Interviewer: Which surface of the target, ATP synthase subunit delta from Actinomycetota, does this nanobody cover?

Designer: A patch of helices and adjoining loops, mixing hydrophobic and acidic side chains with exposed glycines. Structures and outcomes here are computed, not measured: each effect comes from comparing predicted interfaces.

Interviewer: The target sequence is: MPHNRLLVKEEIATYAETLFSAASAEGQERVLAVRDQLEQVVFLYRGNADLRDAFDEIAYTAEQRRTIAQGVFEGFDPLLASVLSVMAERQDFSELSQINNAFAALIDERLGLAVVDVTTVVELDDELRTLISEKVAADLGKSVVLREHVDPSILGGIIMSTQGKRIDASIVSKLEQARTVLSESNDGGEC

The starting nanobody is: DVQLVESGGGSVQAGGSLRLSCAASGKGVIIIAMGWFRQAPGKEREGVAAGLLISGKTYYADSVKGRFTVSLDNAENTVYLQMNSLKPEDTALYYCAARVQPGGDSLLSEEYDYWGQGTQVTVSS

The predicted pose of the binder on its target:
């Protein structure tokens, strides 16, 4: 396998572009669904040593890795499953995170959407969800799609990021203030 | 080689609930799906509920939809079956199964490679 940085960068872009082009031909909803599933695959792959052993090691032939991937990723979007199977065959899973980032960048560049990961201690209600979407969209100057996560272990209420980078602290502060105003008394975080 | 250990069976009155669990153990084996099957006396084994470990997609027999919920813990290779609103006709020996090869129908017993010993569920009227 080539270890040339330029060649690897071209492979990453090719995977992301192939997946994006195929999904976008079916519409924006499918692009966003594939994005969500690709994020899920990144997370699950990182947490599963047997998958890493199967796809990163030389114990299996290319055909065997493709067959394993077909089984493992059944139930995912067929476009995504097909790309992942090729990646398994070629042992390109070390590029998985970079492909995910490139795909997210294509969404931003081609659709004018910011996909914003929002992590909170408790689940967002509809009013706060709308407020977050509107405030962040105004700040970024583009449409926003929220991906919500609940993590009771975090401190400070709301963590937001887009493309792996945290969103400006001033935006977070304004949202925390608005959260306090909108909340009646159902969370323990209010003063 | 994969070993499956079921637990959670027992006796309950109609309308009650039980939760089954099954953990798969074994080195170097990627489990694609896990599922629950049951066999009542004098009847053929039938698929009840199953799920794909990575995607989380789930499948249910028509007879249990809305009453049973399968859930999966991918990191621990564990499948759970929450059985609510139990009926006497749910009385059976419940088997956990694991599939390690690509397959078609996740509720077909022929698609599964490894099987547990079974746990009895008895629902009295």
């Amino acid at each position: 396998m080539p270890h040339n940085r330029l060649l690897v960068k071209e492979e990453i872009a090719t995977y992301a572009e192939t997946l994006f082009s195929a999904a976008s031909a079916e519409g924006q909803e499918r692009v966003l669904a594939v994005r969500d599933q690709l994020e899920q695959v990144v997370f699950l792959y990182r947490g599963n040593a047997d998958l890493r052993d199967a796809f990163d090691e030389i114990a299996y032939t290319a055909e065997q890795r493709r067959t394993i991937a077909q089984g493992v990723f059944e139930g995912f979007d067929p476009l995504l499953a097909s790309v992942l199977s090729v990646m398994a065959e070629r042992q390109d899973f070390s590029e998985l995170s970079q492909i995910n980032n490139a795909f997210a960048a294509l969404i931003d560049e081609r659709l004018g959407l910011a996909v914003v990961d929002v992590t909170t201690v408790v689940e967002l209600d509809d009013e706060l969800r709308t407020l977050i979407s509107e405030k962040v969209a105004a700040d970024l100057g583009k449409s926003v799609v929220l991906r919500e996560h609940v993590d009771p272990s975090i401190l400070g209420g709301i963590i937001m990021s887009t493309q792996g980078k945290r969103i400006d602290a001033s935006i977070v502060s304004k949202l925390e203030q608005a959260r306090t105003v909108l909340s009646e008394s159902n969370d323990g975080g209010e003063c | 080689d994969v070993q499956l250990v079921e637990s959670g069976g027992g006796s309950v009155q109609a309308g009650g609930s039980l939760r089954l669990s099954c953990a798969a153990s074994g080195k170097g084996v990627i489990i694609i799906a896990m599922g629950w099957f049951r066999q009542a006396p004098g009847k053929e084994r039938e698929g009840v509920a199953a799920g794909l470990l990575i995607s989380g997609k789930t499948y249910y027999a028509d007879s249990v939809k809305g009453r049973f919920t399968v859930s999966l813990d991918n990191a621990e290779n564990t499948v759970y079956l929450q059985m609510n609103s139990l009926k006497p006709e749910d009385t059976a020996l419940y088997y956990c199964a694991a599939r390690v090869q690509p397959g078609g129908d996740s509720l077909l017993s022929e698609e599964y490679d490894y099987w547990g010993q079974g746990t009895q569920v008895t629902v009295s009227s």

Numbering sequentially along each chain, what meets what?

Designer: In the binder's CDR1, I30 rests against target D50 and L51, and I32 against G71. In CDR2, L52 meets target E74, while I54 and S55 cover the stretch from V72 to F76. In CDR3, R99 forms a salt bridge with target E74, and P102 lies over T67 and G71. Framework N74 hydrogen-bonds to target N48. We compare each variant with the reference, the best design so far.

Interviewer: What does I54G do? That isoleucine sits against target V72, F73 and F76.

Designer: It is predicted to boost binding greatly and becomes the reference. Glycine only grazes target L44, V72 and F76, but binder S55 gains a hydrogen bond to the E74 backbone, and P102 reaches target Q70. Removing the branched side chain probably lets the loop settle.

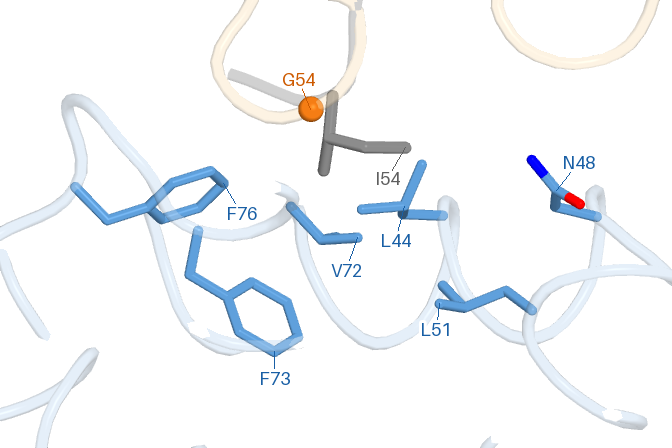
I54G near target L44, V72, F73 and F76, with the old side chain gray, the new one orange and target residues blue. These views use one predicted model apiece and draw its polar contacts as dashes; a bond that most other predictions lack is treated as absent in the text.

Interviewer: And G54V, replacing those light contacts of glycine?

Designer: Predicted binding diminishes sharply. Valine meets target V72, F73 and F76, as isoleucine did, and binder P102 loses Q70. Both residues branch at the beta carbon, next to the backbone, which may fit poorly here.

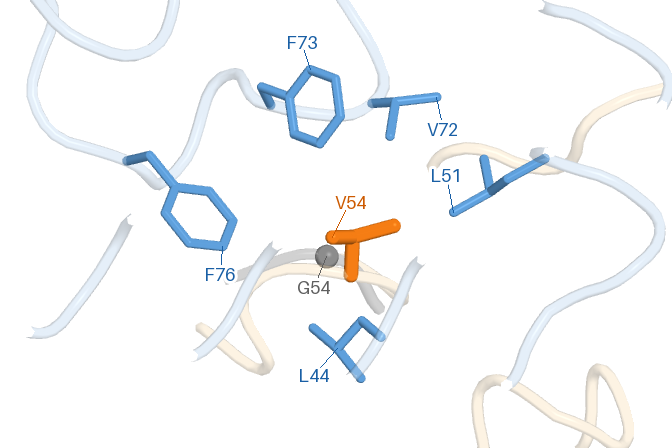
G54V with target V72, F73 and F76.

Interviewer: Binder P102 covers target T67, Q70 and G71. What about P102Q?

Designer: Predicted binding stays about level, so proline remains. Glutamine keeps only Q70, while binder I32 picks up target V72, perhaps compensating.

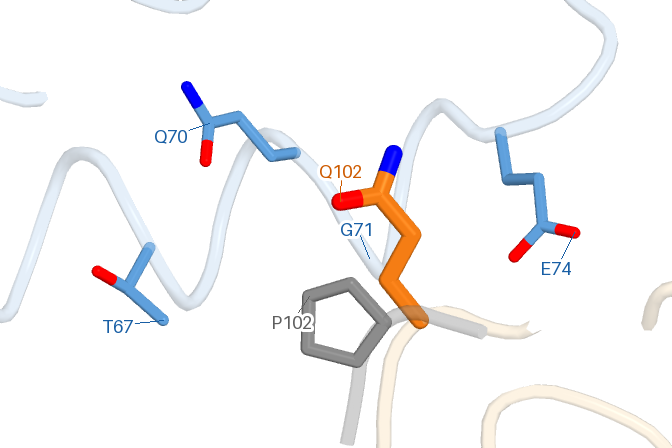
P102Q with target T67, Q70 and G71.

Interviewer: Take V29T with S55N. V29 brushes target D50; S55 bonds to the E74 backbone and touches G75 and F76.

Designer: Together they are predicted to diminish binding severely. Threonine has no stable contact, and asparagine bonds to the target's G75 backbone instead, still touching F76. Losing the serine's bond may matter, but neither edit is isolated.

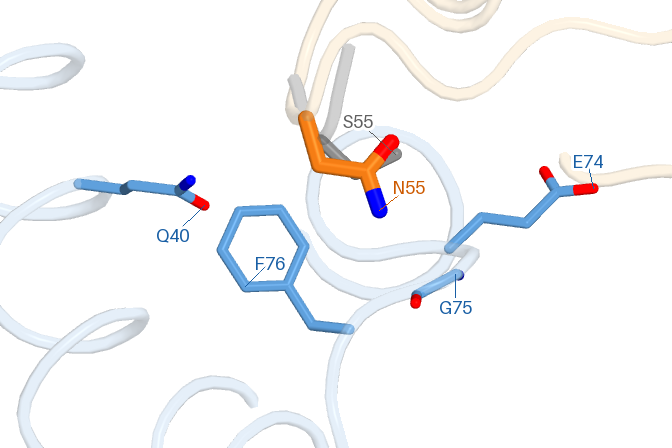
S55N with target E74, G75 and F76.

Interviewer: R99 makes the salt bridge to target E74. How does R99H fare?

Designer: It is predicted to diminish binding. Histidine holds no lasting contact, probably because it is shorter and mostly uncharged.

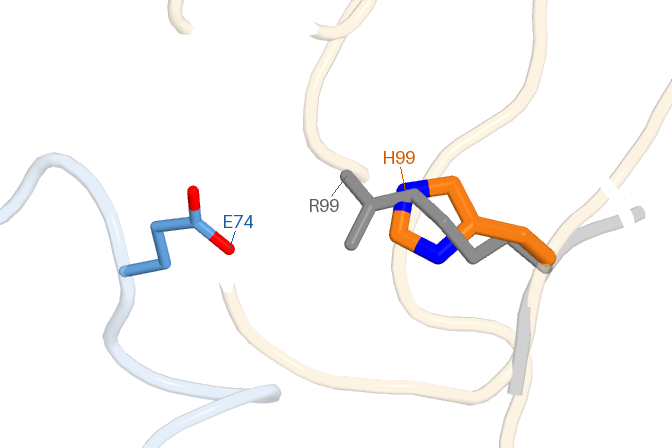
R99H with target E74.

Interviewer: And V29M, where valine skims target D50?

Designer: The prediction is essentially unchanged, and valine stays. Methionine also just skims D50, so its length seems to add nothing.

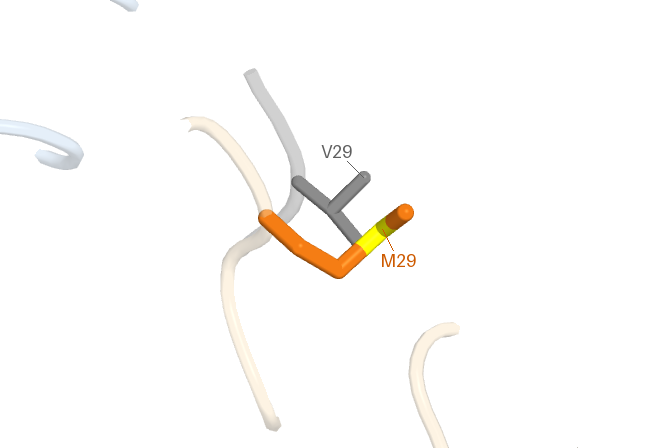
V29M, with no target residue close enough to draw.

Interviewer: L52 leans on target E74. What happens with L52V?

Designer: The edit is predicted to diminish binding greatly. Valine still meets E74, but binder I30 trades target L51 for A54, and P102 loses G71. Leucine's shape may keep the neighbouring loops seated.

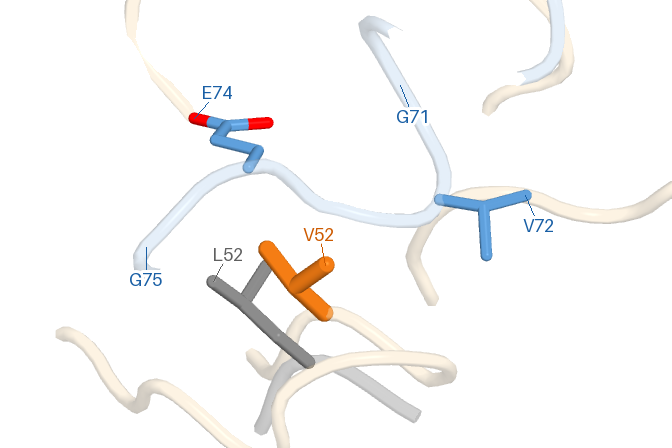
L52V with target G71, V72, E74 and G75.

Interviewer: What about L53H with G104M? L53 lightly touches target L44, and G104 does the same at E74.

Designer: Predicted binding diminishes steeply. The nanobody takes a different pose, with histidine against target Y60 and methionine against N48. Either edit, or both, might disturb the original fit.

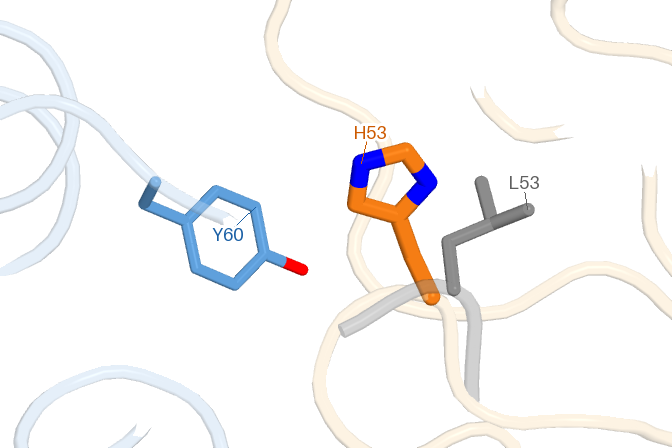
L53H with target Y60, the old binder laid onto the new pose.

Interviewer: I32 rests on target G71. What does I32V do?

Designer: It is predicted to boost binding and joins I54G in the reference. Valine keeps G71 and adds target V72. Glycine leaves the helix surface exposed, and a smaller side chain plausibly nestles closer.

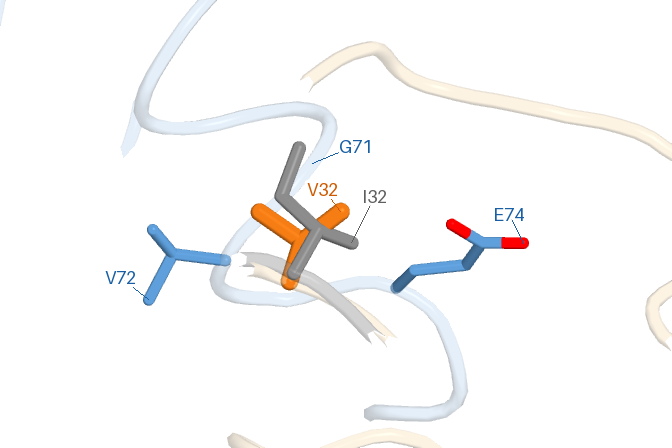
I32V with target G71, V72 and E74.

Interviewer: And R99L, at the salt bridge with target E74?

Designer: Binding is predicted to diminish sharply. Leucine finds no stable partner and has no charge to offer the glutamate, the likely cause.

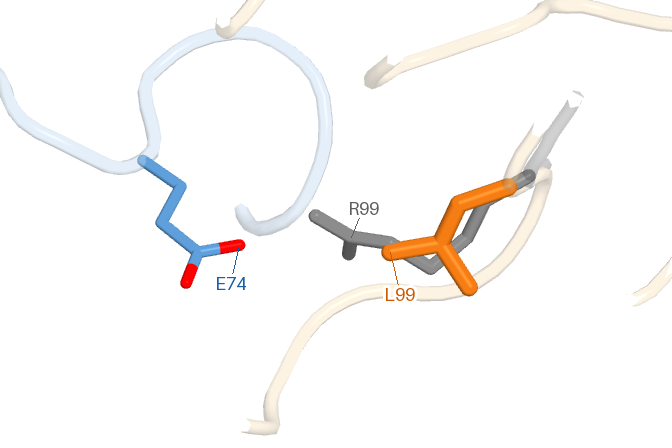
R99L with target E74.

Interviewer: Consider L52I with G104R. L52 lies against target E74, which G104 grazes.

Designer: The pair is predicted to diminish binding. Isoleucine keeps E74, while arginine makes no lasting contact. Binder I30 again swaps target L51 for A54. That echo of L52V suggests beta branching unsettles position 52, though G104R may contribute.

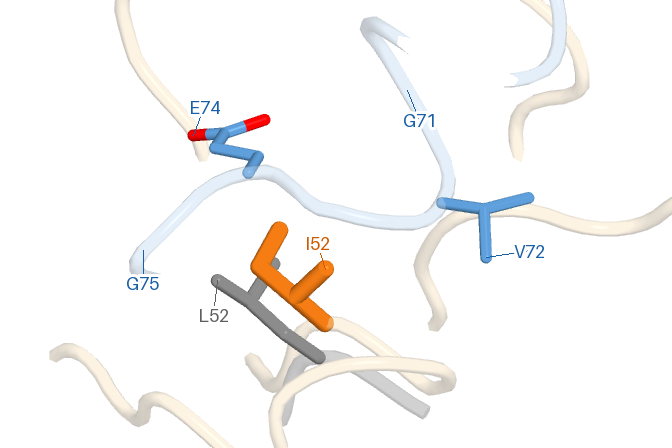
L52I with target G71, V72, E74 and G75.

Interviewer: G103 also just brushes target E74. What about G103L?

Designer: Predicted binding diminishes. Leucine brushes E74 just as lightly, so the contacts don't explain it. The loop may need glycine's flexibility.

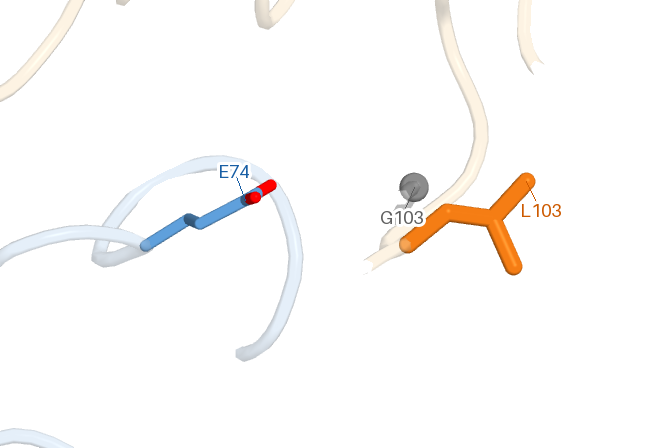
G103L with target E74.

Interviewer: What if R99V replaces the arginine paired with target E74?

Designer: That is predicted to diminish binding severely, and the complex cannot be placed reliably. Like histidine and leucine, valine lacks the long, positive side chain that E74 appears to need.

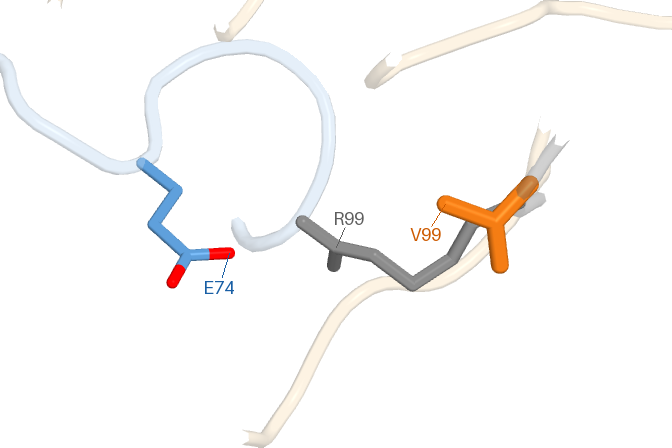
R99V with target E74.

Interviewer: And L52Y with S55N? L52 touches target E74, while S55 bonds to its backbone and meets G75 and F76.

Designer: Predicted binding diminishes greatly, with an arrangement too uncertain to read contacts from. Tyrosine might crowd the site, or asparagine might disrupt the hydrogen bond; this variant cannot separate them.

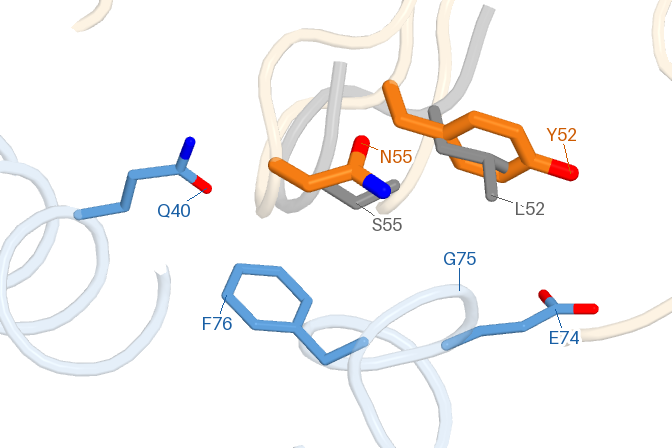
S55N and L52Y with target E74, G75 and F76.

Interviewer: How about V29I with G54F? V29 grazes target D50, and G54 grazes L44, V72 and F76.

Designer: This variant is predicted to boost binding, and both edits enter the reference. Isoleucine still only grazes D50. F54 lies against target L44, L51 and V72 and makes a backbone hydrogen bond with Q40. Unbranched at the beta carbon, phenylalanine may avoid the trouble of valine and isoleucine while reaching this hydrophobic patch. The contacts point to G54F, but neither edit is tested alone.

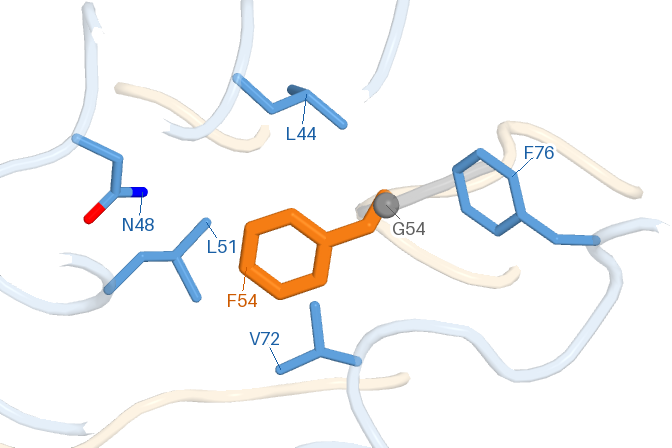
G54F with target L44, L51, V72 and F76.

Interviewer: S106 has only a faint contact with target E74. What does S106P do?

Designer: It leaves predicted binding about the same, so serine stays. Proline makes no stable contact, suggesting that the faint one matters little.

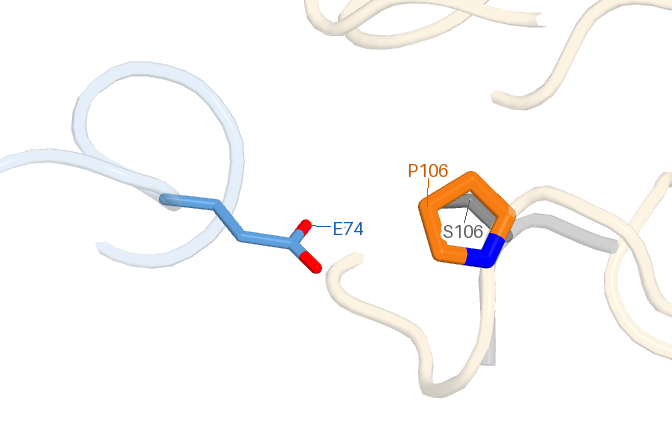
S106P with target E74.

Interviewer: Which design comes out best?

Designer: The one carrying V29I, I32V and I54F relative to the start. It is predicted to boost binding greatly over that design, with a confidently modelled interface.

Its sequence is: DVQLVESGGGSVQAGGSLRLSCAASGKGIIIVAMGWFRQAPGKEREGVAAGLLFSGKTYYADSVKGRFTVSLDNAENTVYLQMNSLKPEDTALYYCAARVQPGGDSLLSEEYDYWGQGTQVTVSS

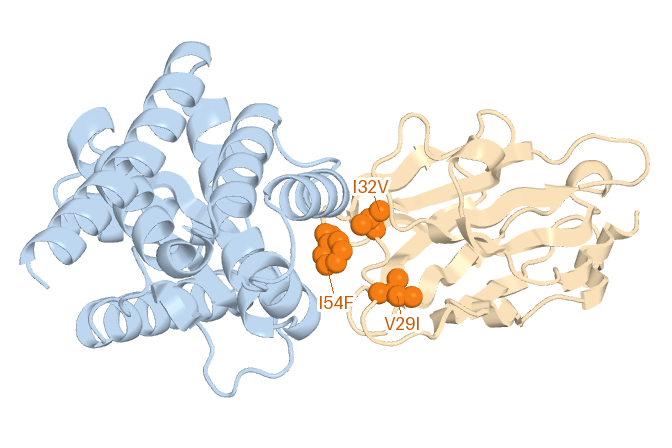
The final complex, with the target pale blue, the binder pale orange and side chains that differ from the start as orange spheres.

Interviewer: So what does this target want from a binder?

Designer: The predictions favor a binder that surrounds target E74, with R99 supplying positive charge, L52 lying alongside and S55 bonding to its backbone. On the helices, they favor a compact valine at binder position 32 over target G71 and V72, with I30 against D50 and L51. Position 54 does well as glycine and, alongside V29I, as phenylalanine reaching target L44, L51 and V72. Binder P102 covers target T67, Q70 and G71 but tolerates glutamine, and positions 29 and 106 appear peripheral.

They disfavor replacing R99, beta-branched residues at 52 or 54, and leucine in place of G103. Variants changing binder L53, S55 or G104 also fare poorly, though always with another edit present.